# Nanobody notebook: substitutions against a MazG-like domain from Clostridium butyricum

Target, the NTP pyrophosphohydrolase MazG putative catalytic core domain-containing protein (possibly one domain of it): MGFEFKKNDLEIKIAGNVFPIDYNEDFQNRCLEFSKKTMAMAEEIGNSSNDAEAVSKTCKYCKEATNTLLGDEKASEKIFANRQEKLTDCIDVISYIFEEVERYKNTEVNKIKNFAKKHTNSNNPQNRQQKRYGKKNR

Starting nanobody, numbered sequentially along the chain shown: QVQLQESGGGLVQPGGSLRLSCAASGSTSGLFAMGWYRQPPGKQREWVATILYFGGDFYADSVKGRFAISRDNAKNTVYLQMNDLKPEDTAVYYCNALEMFGASWGQGTQVTVSS

Backbone model:
């Protein structure tokens, strides 16, 4: 059984498309950009004159946010190429991206904990407590 | 739907420290970020810091190295530790929480840095 290096940290697969993601500083900056766009969108939607305008703004935001998070300016076009766009579908896509990134992050943290094993005294509550509290939740 | 309760503001001398708290209650399961903005006297509200539930904490350049944002998921509370405070940090500080389709804001807490 051979060893192969991963090409990317994770691959996000949506509607038959594959979007490679490296969990690095560039991705973190894209997530910050996404949060700023969410703030701007919330204000703009709150200023809408009717529900149809609010839905339209939200759908546009969700497509732009998808592109930002995936690092692909045409990601939303690829994802929705063969279907009518619905707001709930756009929401589900963003939610799925977050779920996959969170899953990757939690998996990699657990691998590091398991790999970096020195003798851990299971009878020492302070060591168990330190494992749970000593890592900053970020 | 998310209710935010801020605390920890006050009057402090230059070089001092304050810790702001923001407790979130209500329907919190959809949150993906929390953060802090501030409005200095006579100026527009400006971003200070953001913490993403799925990663990273981020800061405006003017506060990097002096401020630290953190969260306690068990309490649904976000903190802003402010060190080495300067008169230009004087502002009303607002906590916010982000969901997919909206933001919730606190009422703000005054921070005054004056000798």
């Amino acid at each position: 059984m051979g060893f192969e290096f991963k090409k990317n940290d994770l691959e996000i697969k949506i509607a038959g498309n594959v979007f490679p993601i490296d969990y690095n500083e560039d991705f973190q900056n894209r997530c910050l950009e996404f949060s700023k766009k969410t703030m701007a969108m919330a204000e703009e939607i709150g200023n809408s004159s009717n529900d149809a305008e609010a839905v339209s703004k939200t759908c546009k935001y969700c497509k732009e946010a998808t592109n930002t998070l995936l690092g692909d300016e045409k990601a939303s076009e690829k994802i929705f190429a063969n279907r009518q766009e619905k707001l709930t579908d756009c929401i589900d896509v963003i939610s799925y991206i977050f779920e996959e990134v969170e899953r990757y992050k939690n998996t990699e943290v657990n691998k590091i904990k398991n790999f970096a094993k020195k003798h851990t005294n299971s009878n020492n509550p302070q060591n168990r407590q330190q494992k749970r509290y000593g890592k900053k939740n970020r | 739907q998310v209710q935010l309760q801020e605390s920890g503001g006050g009057l402090v001398q230059p070089g001092g420290s304050l810790r702001l708290s923001c407790a979130a209650s209500g329907s919190t399961s959809g949150l993906f970020a929390m953060g802090w903005y501030r409005q200095p006297p006579g100026k527009q509200r400006e971003w200070v810091a953001t913490i993403l539930y799925f990663g990273g904490d981020f800061y405006a350049d003017s506060v990097k190295g002096r401020f630290a944002i953190s969260r306690d998921n068990a309490k649904n509370t976000v903190y802003l530790q402010m060190n080495d405070l300067k008169p230009e940090d004087t502002a009303v500080y607002y906590c916010n929480a982000l969901e997919m389709f909206g933001a919730s804001w606190g009422q703000g807490t005054q921070v005054t840095v004056s000798s």

Every structure and every outcome below is computed by a structure prediction model; none has been measured at the bench.

## F32->I

The first substitution, F32->I in CDR1, makes the mutant less likely to bind, by the model, than the incumbent, which here is the starting design. In the incumbent, the F32 ring lies against F34, T38 and F98 of the target, a largely greasy patch. The model finds no reliable placement for I32. Isoleucine is also greasy but smaller and not aromatic, so it may fill this patch less well in this setting. The starting design stays the incumbent.

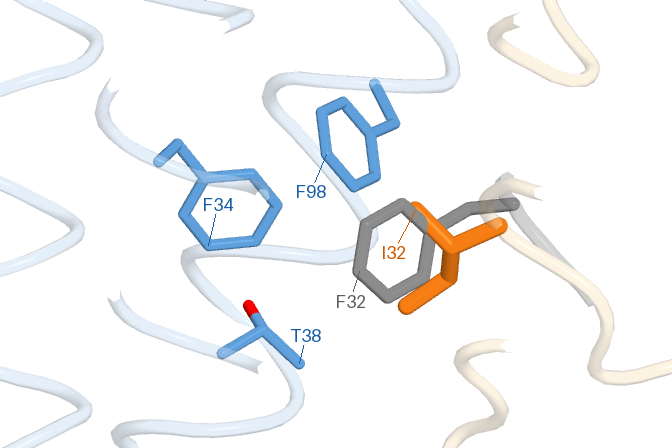
Close-up of F32->I laid onto the earlier pose, with the old side chain in gray, the new one in orange, and target residues F34, T38 and F98 in blue. In every panel, a dashed line is a polar contact in that particular model; the text counts only contacts that most of the models share.

## G102->D

G102->D, in CDR3, leaves predicted binding about where it was. G102 only grazes the target's A42, and D102 does little more, adding a light touch on T38. Elsewhere, the salt bridge between the binder's R45 and the target's E43 disappears. The new negative charge appears to find no partner on the target, which may be why it brings no benefit. The incumbent is kept.

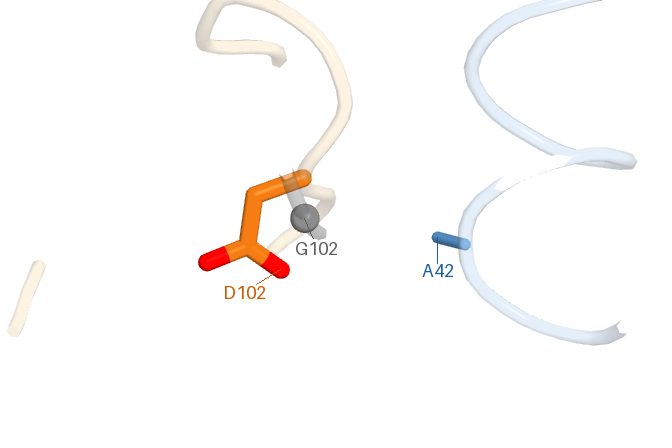
Close-up of G102->D with the target's A42.

## G55->K with F58->I

Two CDR2 substitutions come together here, G55->K and F58->I, and the double mutant is predicted to destabilize the complex. G55 sits lightly beside the target's Y23 and K105, while F58 rests on Q28 and L32. Neither new side chain is placed with any confidence. Losing the broad phenylalanine ring next to L32 could contribute, but the pair cannot be separated. The starting design remains the incumbent.

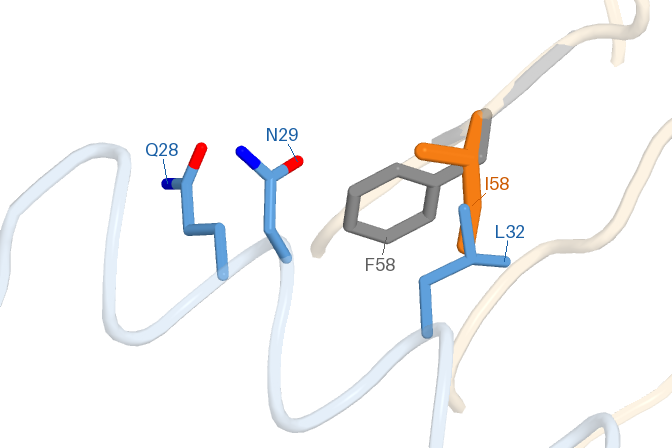
Close-up of F58->I laid onto the earlier pose, with target residues Q28, N29 and L32.

## G56->Q with D57->M

With G56->Q and D57->M, again in CDR2, the mutant is less likely to bind, by the model. Neither original residue has a lasting contact with the target, so no known interaction is being given up. The modelled positions of Q56 and M57 are too uncertain to interpret. The contacts do not explain the result, nor say which substitution matters. Nothing is carried forward.

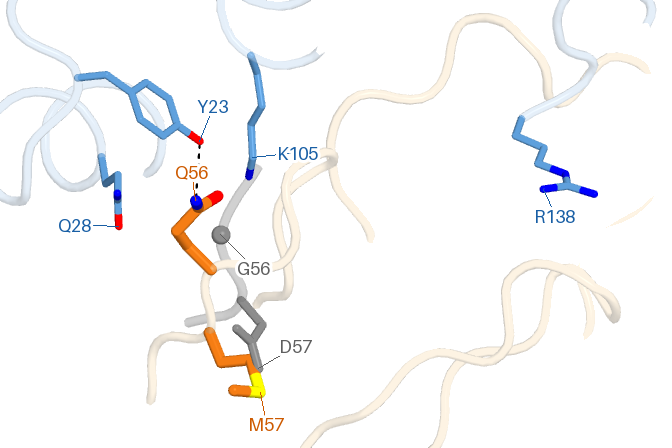
Close-up of G56->Q and D57->M, with target residues Y23, Q28, K105 and R138.

## F32->I with F101->D

F32->I returns, now alongside F101->D in CDR3, and the pair is predicted to weaken binding relative to the incumbent. F32 covers F34, T38 and F98; F101 is set against the target's T58, C62 and I91. The model cannot place either replacement dependably. A charged aspartate is a poor match for C62 and I91 in this pose, which is one plausible reason. The incumbent does not change.

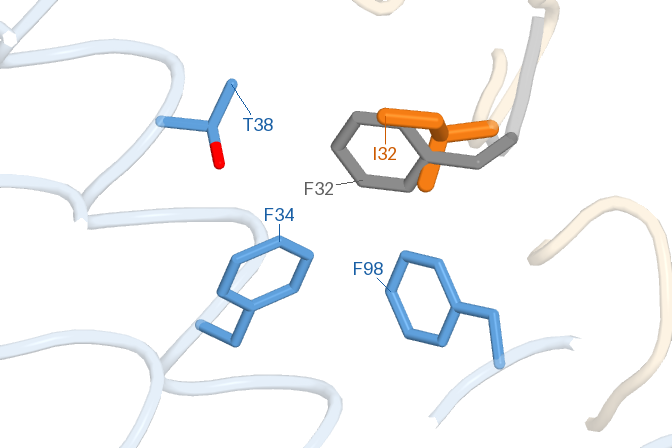
Close-up of F32->I laid onto the earlier pose, with target residues F34, T38 and F98.

## G55->D with A103->W

G55->D in CDR2 and A103->W in CDR3 give a mutant that is predicted to destabilize the complex. G55 is close to Y23 and K105 of the target but makes little contact, and A103 is a small residue resting on M39. The new side chains have no trustworthy pose. Tryptophan is far larger than alanine and may crowd the site at M39, though the effect of D55 is not isolated. The starting design stays in place.

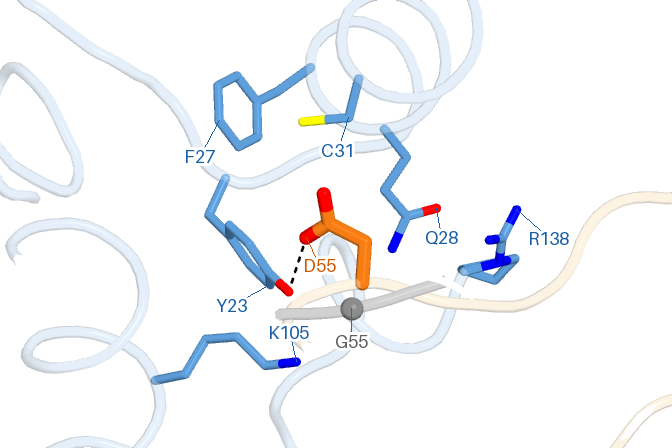
Close-up of G55->D, with target residues Y23, F27, Q28, C31, K105 and R138.

## F101->N

Tried alone, F101->N also lowers predicted binding. The incumbent's F101 ring meets T58, C62 and I91 on the target, and N101 has no confident placement there. Asparagine is polar and smaller, so it probably offers less to the greasy side of this pocket in the present pose. The starting design is still the incumbent.

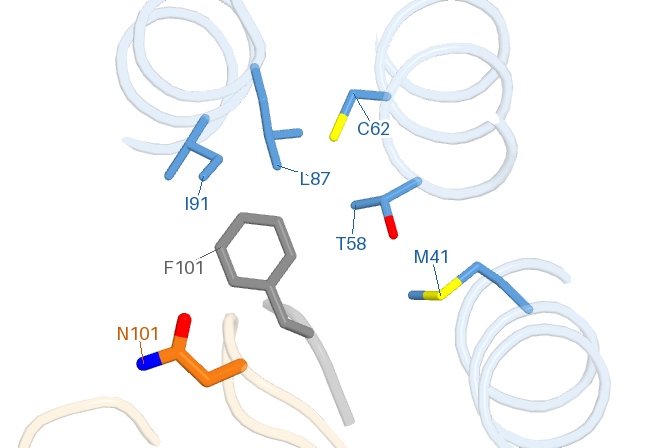
Close-up of F101->N laid onto the earlier pose, with target residues M41, T58, C62, L87 and I91.

## G56->L

G56->L, in CDR2, is more likely to bind, by the model, and becomes the new incumbent. Where G56 had no steady contact, L56 rests on the target's Q28 and C31. The whole pose shifts: L52 and Y53 now reach F98, and Y53 also meets E102. In exchange, R45 loses its salt bridge with E43, and W47 leaves L32 and K36. The added greasy surface of leucine, absent in glycine, is a likely contributor.

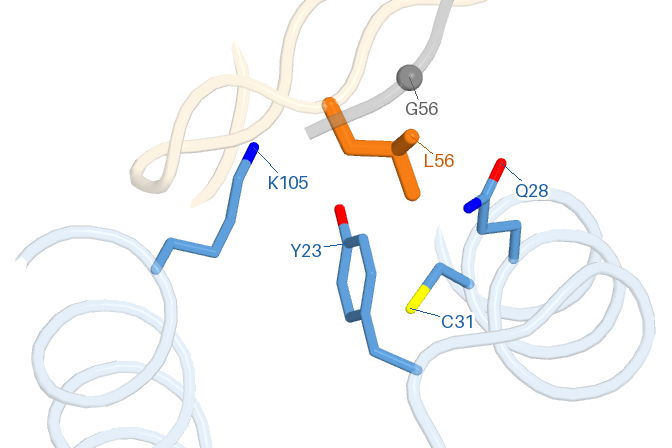
Close-up of G56->L, with target residues Y23, Q28, C31 and K105.

## M100->L

M100->L in CDR3 makes essentially no difference to predicted binding. Both side chains touch the same target residues: F34, Y61, C62, I91 and I94. The only recorded loss is L52's contact with F98. Methionine and leucine are both greasy and similar in size, which fits the near-tie. The L56 design remains the incumbent, with M100 in place.

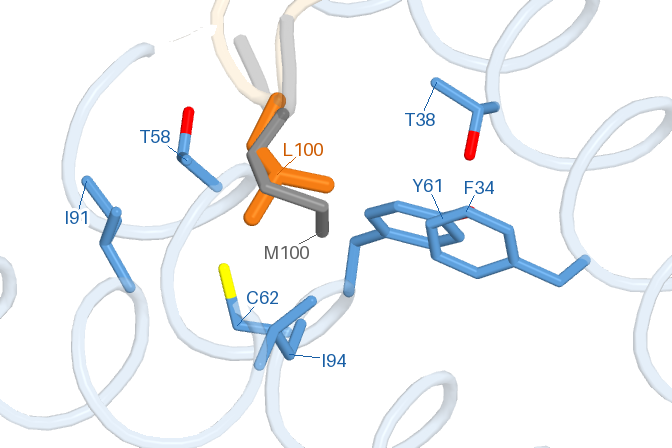
Close-up of M100->L, with target residues F34, T38, T58, Y61, C62, I91 and I94.

## L98->G

For L98->G, in CDR3, the model predicts a less stable complex. L98 covers the target's T38 and M39, whereas G98 merely grazes them. W105 also loses M39, while F101 picks up L87. Glycine has no side chain to replace leucine's greasy surface, and that is the simplest reading. The incumbent keeps L98.

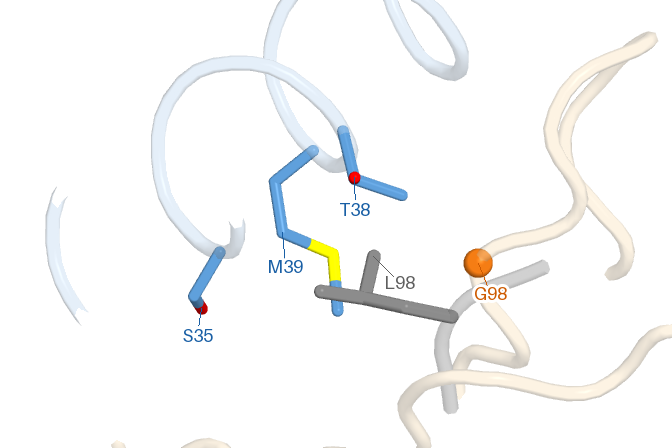
Close-up of L98->G, with target residues S35, T38 and M39.

## N96->S

N96->S, also in CDR3, is predicted to bind far less well. The contacts give little warning of this: N96 and S96 each touch M39 only lightly. W47 even regains L32 and K36, and L98 gains S35, against the loss of L52's contact with F98. A drop this large is not explained by what the model shows at the interface. N96 is retained.

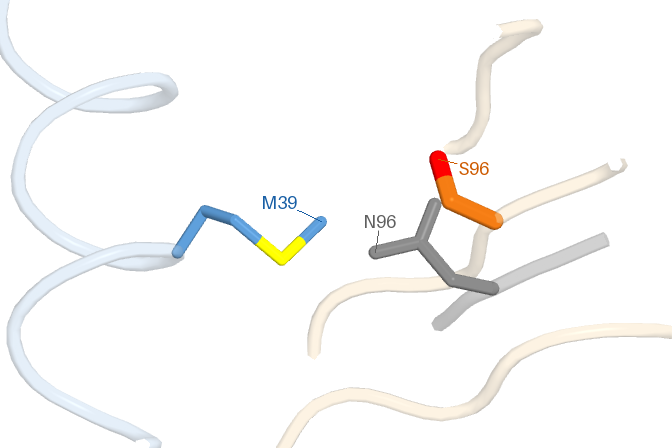
Close-up of N96->S, with the target's M39.

## F54->Y

F54->Y, in CDR2, makes the mutant much less likely to bind, by the model. F54 lies against F98, V101 and E102 of the target, and its backbone hydrogen-bonds to K105. Y54 cannot be placed with confidence. Tyrosine keeps the ring but adds a polar hydroxyl, which this partly greasy spot may not accommodate. The incumbent is unchanged.

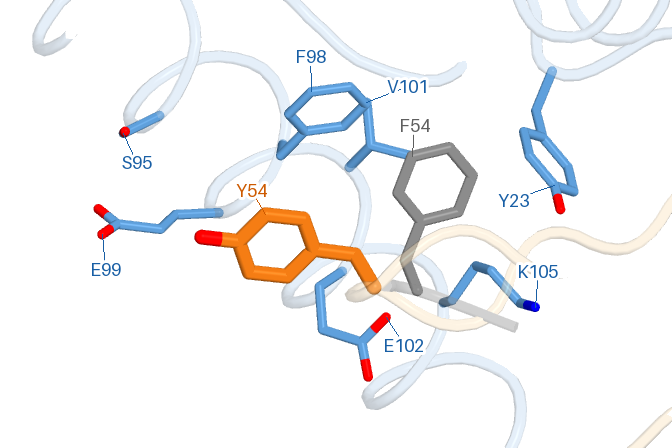
Close-up of F54->Y, with target residues Y23, S95, F98, E99, V101, E102 and K105.

## G102->S

G102->S, in CDR3, is predicted to stabilize the complex, and the mutant takes over as incumbent. The local picture hardly moves, since S102 grazes A42 just as G102 did. Elsewhere, W47 regains its contact with L32. Serine is small and uncharged, so it may fit here without demanding a partner, but the contacts account for little of the gain.

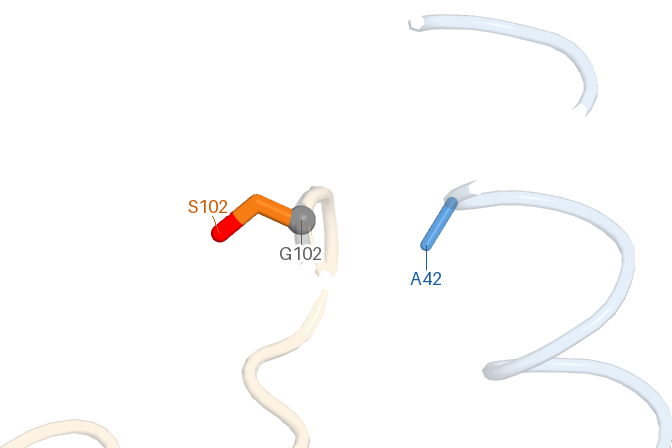
Close-up of G102->S, with the target's A42.

## F32->I with F101->D, on the L56 and S102 background

The pair F32->I and F101->D is now made on the newer incumbent, and this time it is more likely to bind, by the model. It becomes the incumbent. F32 had touched F34, I94 and F98; I32 meets F34, T38 and F98. F101 had covered I45, T58, L87 and I91, while D101 keeps only T58, and M100 loses I91. Fewer greasy contacts do not explain a gain. Aspartate may be tolerated because its remaining neighbor, T58, is polar. The background clearly matters, and neither substitution can be credited alone.

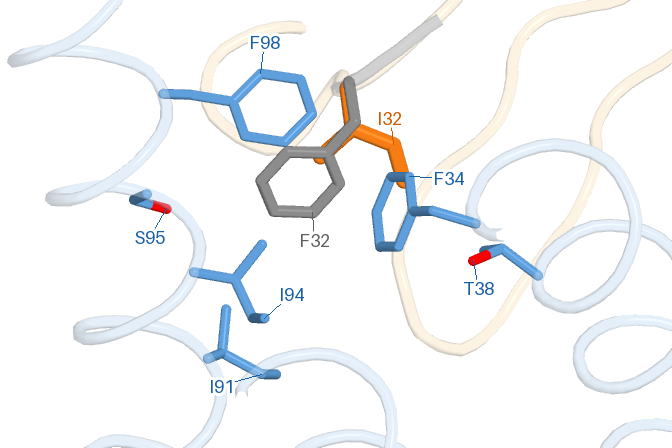
Close-up of F32->I, with target residues F34, T38, I91, I94, S95 and F98.

## Y53->H with F54->K

Y53->H and F54->K, neighbors in CDR2, give a mutant predicted to bind far less well. Y53 rests on the target's F98; F54 covers F98, V101 and E102, with its backbone hydrogen-bonded to K105. Neither replacement has a dependable pose. Swapping a phenylalanine ring for a charged lysine beside F98 and V101 is a probable handicap, though H53 may share the blame. The incumbent holds.

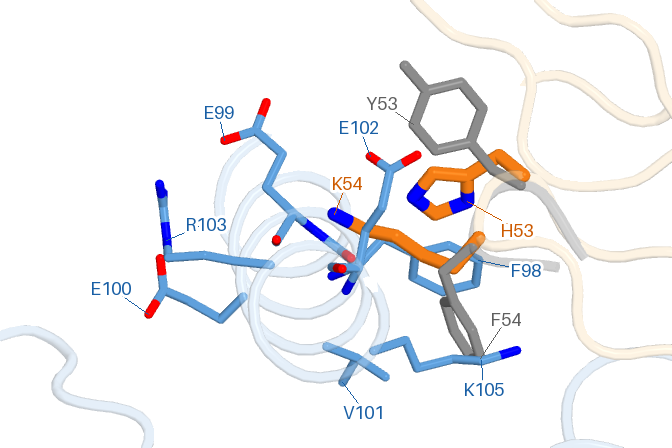
Close-up of F54->K and Y53->H laid onto the earlier pose, with target residues F98, E99, E100, V101, E102, R103 and K105.

## Y53->F with F54->W

At the same two positions, Y53->F and F54->W are predicted to destabilize the complex strongly. The contacts at stake are again F98 for Y53, and F98, V101, E102 and K105 for F54. The model is unsure where F53 and W54 go. Both remain aromatic, so aromaticity alone is evidently not enough; the larger tryptophan may be too big for the space. The two effects stay entangled, and the incumbent is kept.

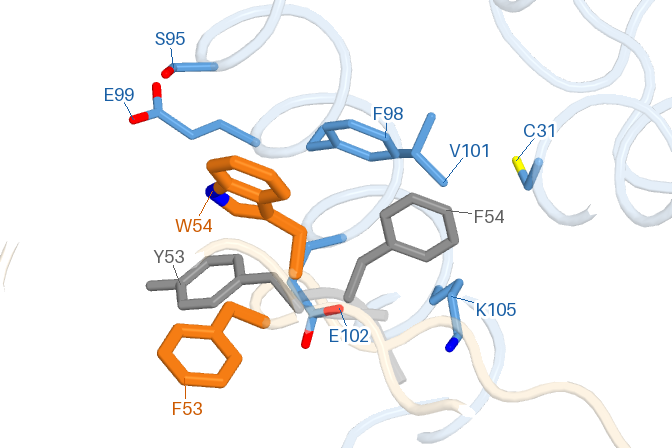
Close-up of F54->W and Y53->F, with target residues C31, S95, F98, E99, V101, E102 and K105.

## L98->G with E99->S

L98->G and E99->S, side by side in CDR3, leave the mutant much less likely to bind, by the model. L98's cover of T38 and M39 shrinks to a light touch, and S99 keeps only a faint contact with T38, where E99 also brushed A42. I32 loses T38, Y53 loses F98 and D101 loses T58, while W47 gains K36 and M100 gains I91. The missing leucine surface is a reasonable suspect, with E99->S unresolved. L98 and E99 both stay.

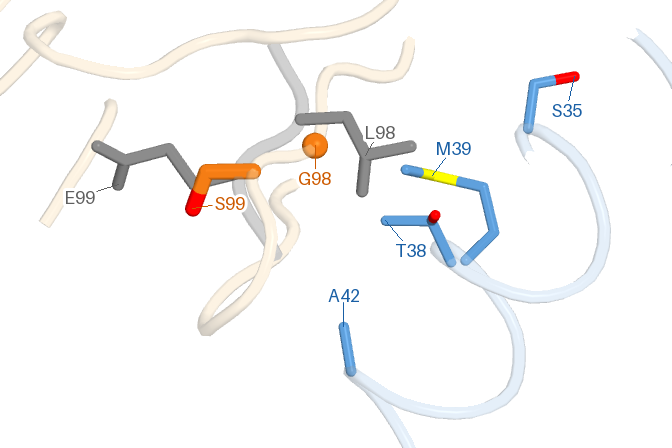
Close-up of L98->G and E99->S, with target residues S35, T38, M39 and A42.

## T50->N with F58->S

T50->N and F58->S, both in CDR2, produce a large predicted loss of binding. N50 forms a hydrogen bond with the target's S35, which T50 only grazed, and Y53 gains E102. F58, however, had covered Q28, C31 and L32, and S58 has just a slight contact with L32. The lost ring probably outweighs the new hydrogen bond, although the pair is not separated. The incumbent is unchanged.

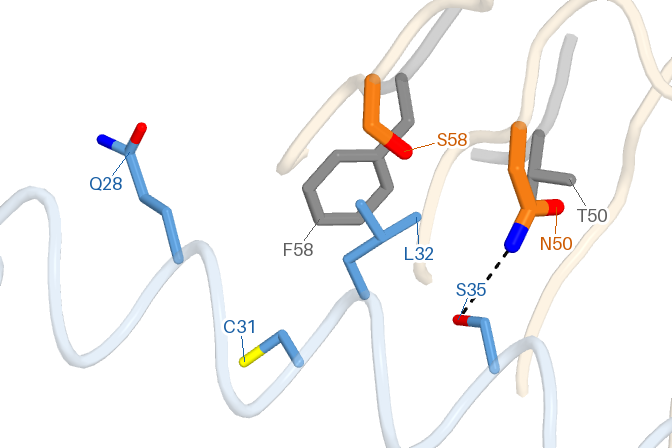
Close-up of F58->S and T50->N, with target residues Q28, C31, L32 and S35.

## The final design

The best design overall carries F32->I, G56->L, F101->D and G102->S. It is predicted to bind far better than the starting design, with moderate confidence in the modelled interface.

Final nanobody: QVQLQESGGGLVQPGGSLRLSCAASGSTSGLIAMGWYRQPPGKQREWVATILYFGLDFYADSVKGRFAISRDNAKNTVYLQMNDLKPEDTAVYYCNALEMDSASWGQGTQVTVSS

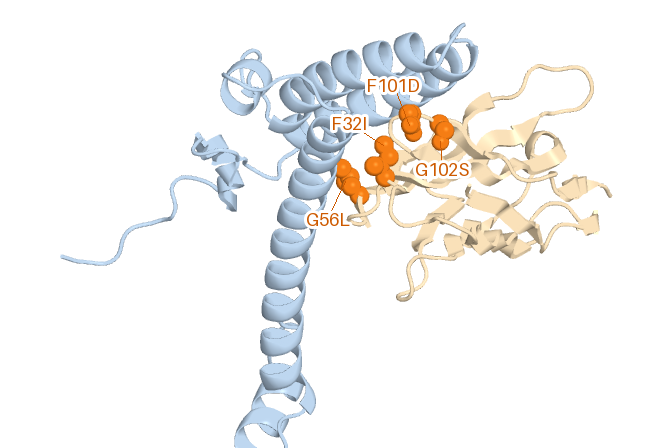
The whole final complex, with the target in pale blue, the binder in pale orange, and the side chains that differ from the start shown as orange spheres.

## What this target wants from a binder

The predictions favor a largely greasy binding surface laid across the target's helices. In CDR2, F54 stands out: tyrosine alone fails there, and so do lysine and tryptophan when position 53 changes too. Phenylalanine is the side chain to keep beside F98 and V101. F58 also looks worth keeping over Q28, C31 and L32, though isoleucine and serine were each tried only with a second substitution. At 56, leucine adds useful contact with Q28 and C31; glutamine fared poorly, but only together with M57.

In CDR3, position 98 needs a greasy side chain over T38 and M39, and glycine is best avoided. Position 100 accepts methionine or leucine equally well against F34, Y61, C62 and I94. Position 102 favors small, uncharged serine over glycine, while aspartate brings no gain. N96 should be left alone, for reasons the contacts do not reveal.

Positions 32 and 101 depend on their surroundings. I32 and D101 are favored together once L56 and S102 are present, but not on the starting design, so a substitution that fails once may deserve another test after the background changes. The R45 salt bridge with E43 appears dispensable, since the best design lacks it. A new hydrogen bond, as at N50, is no safe trade for lost greasy contact.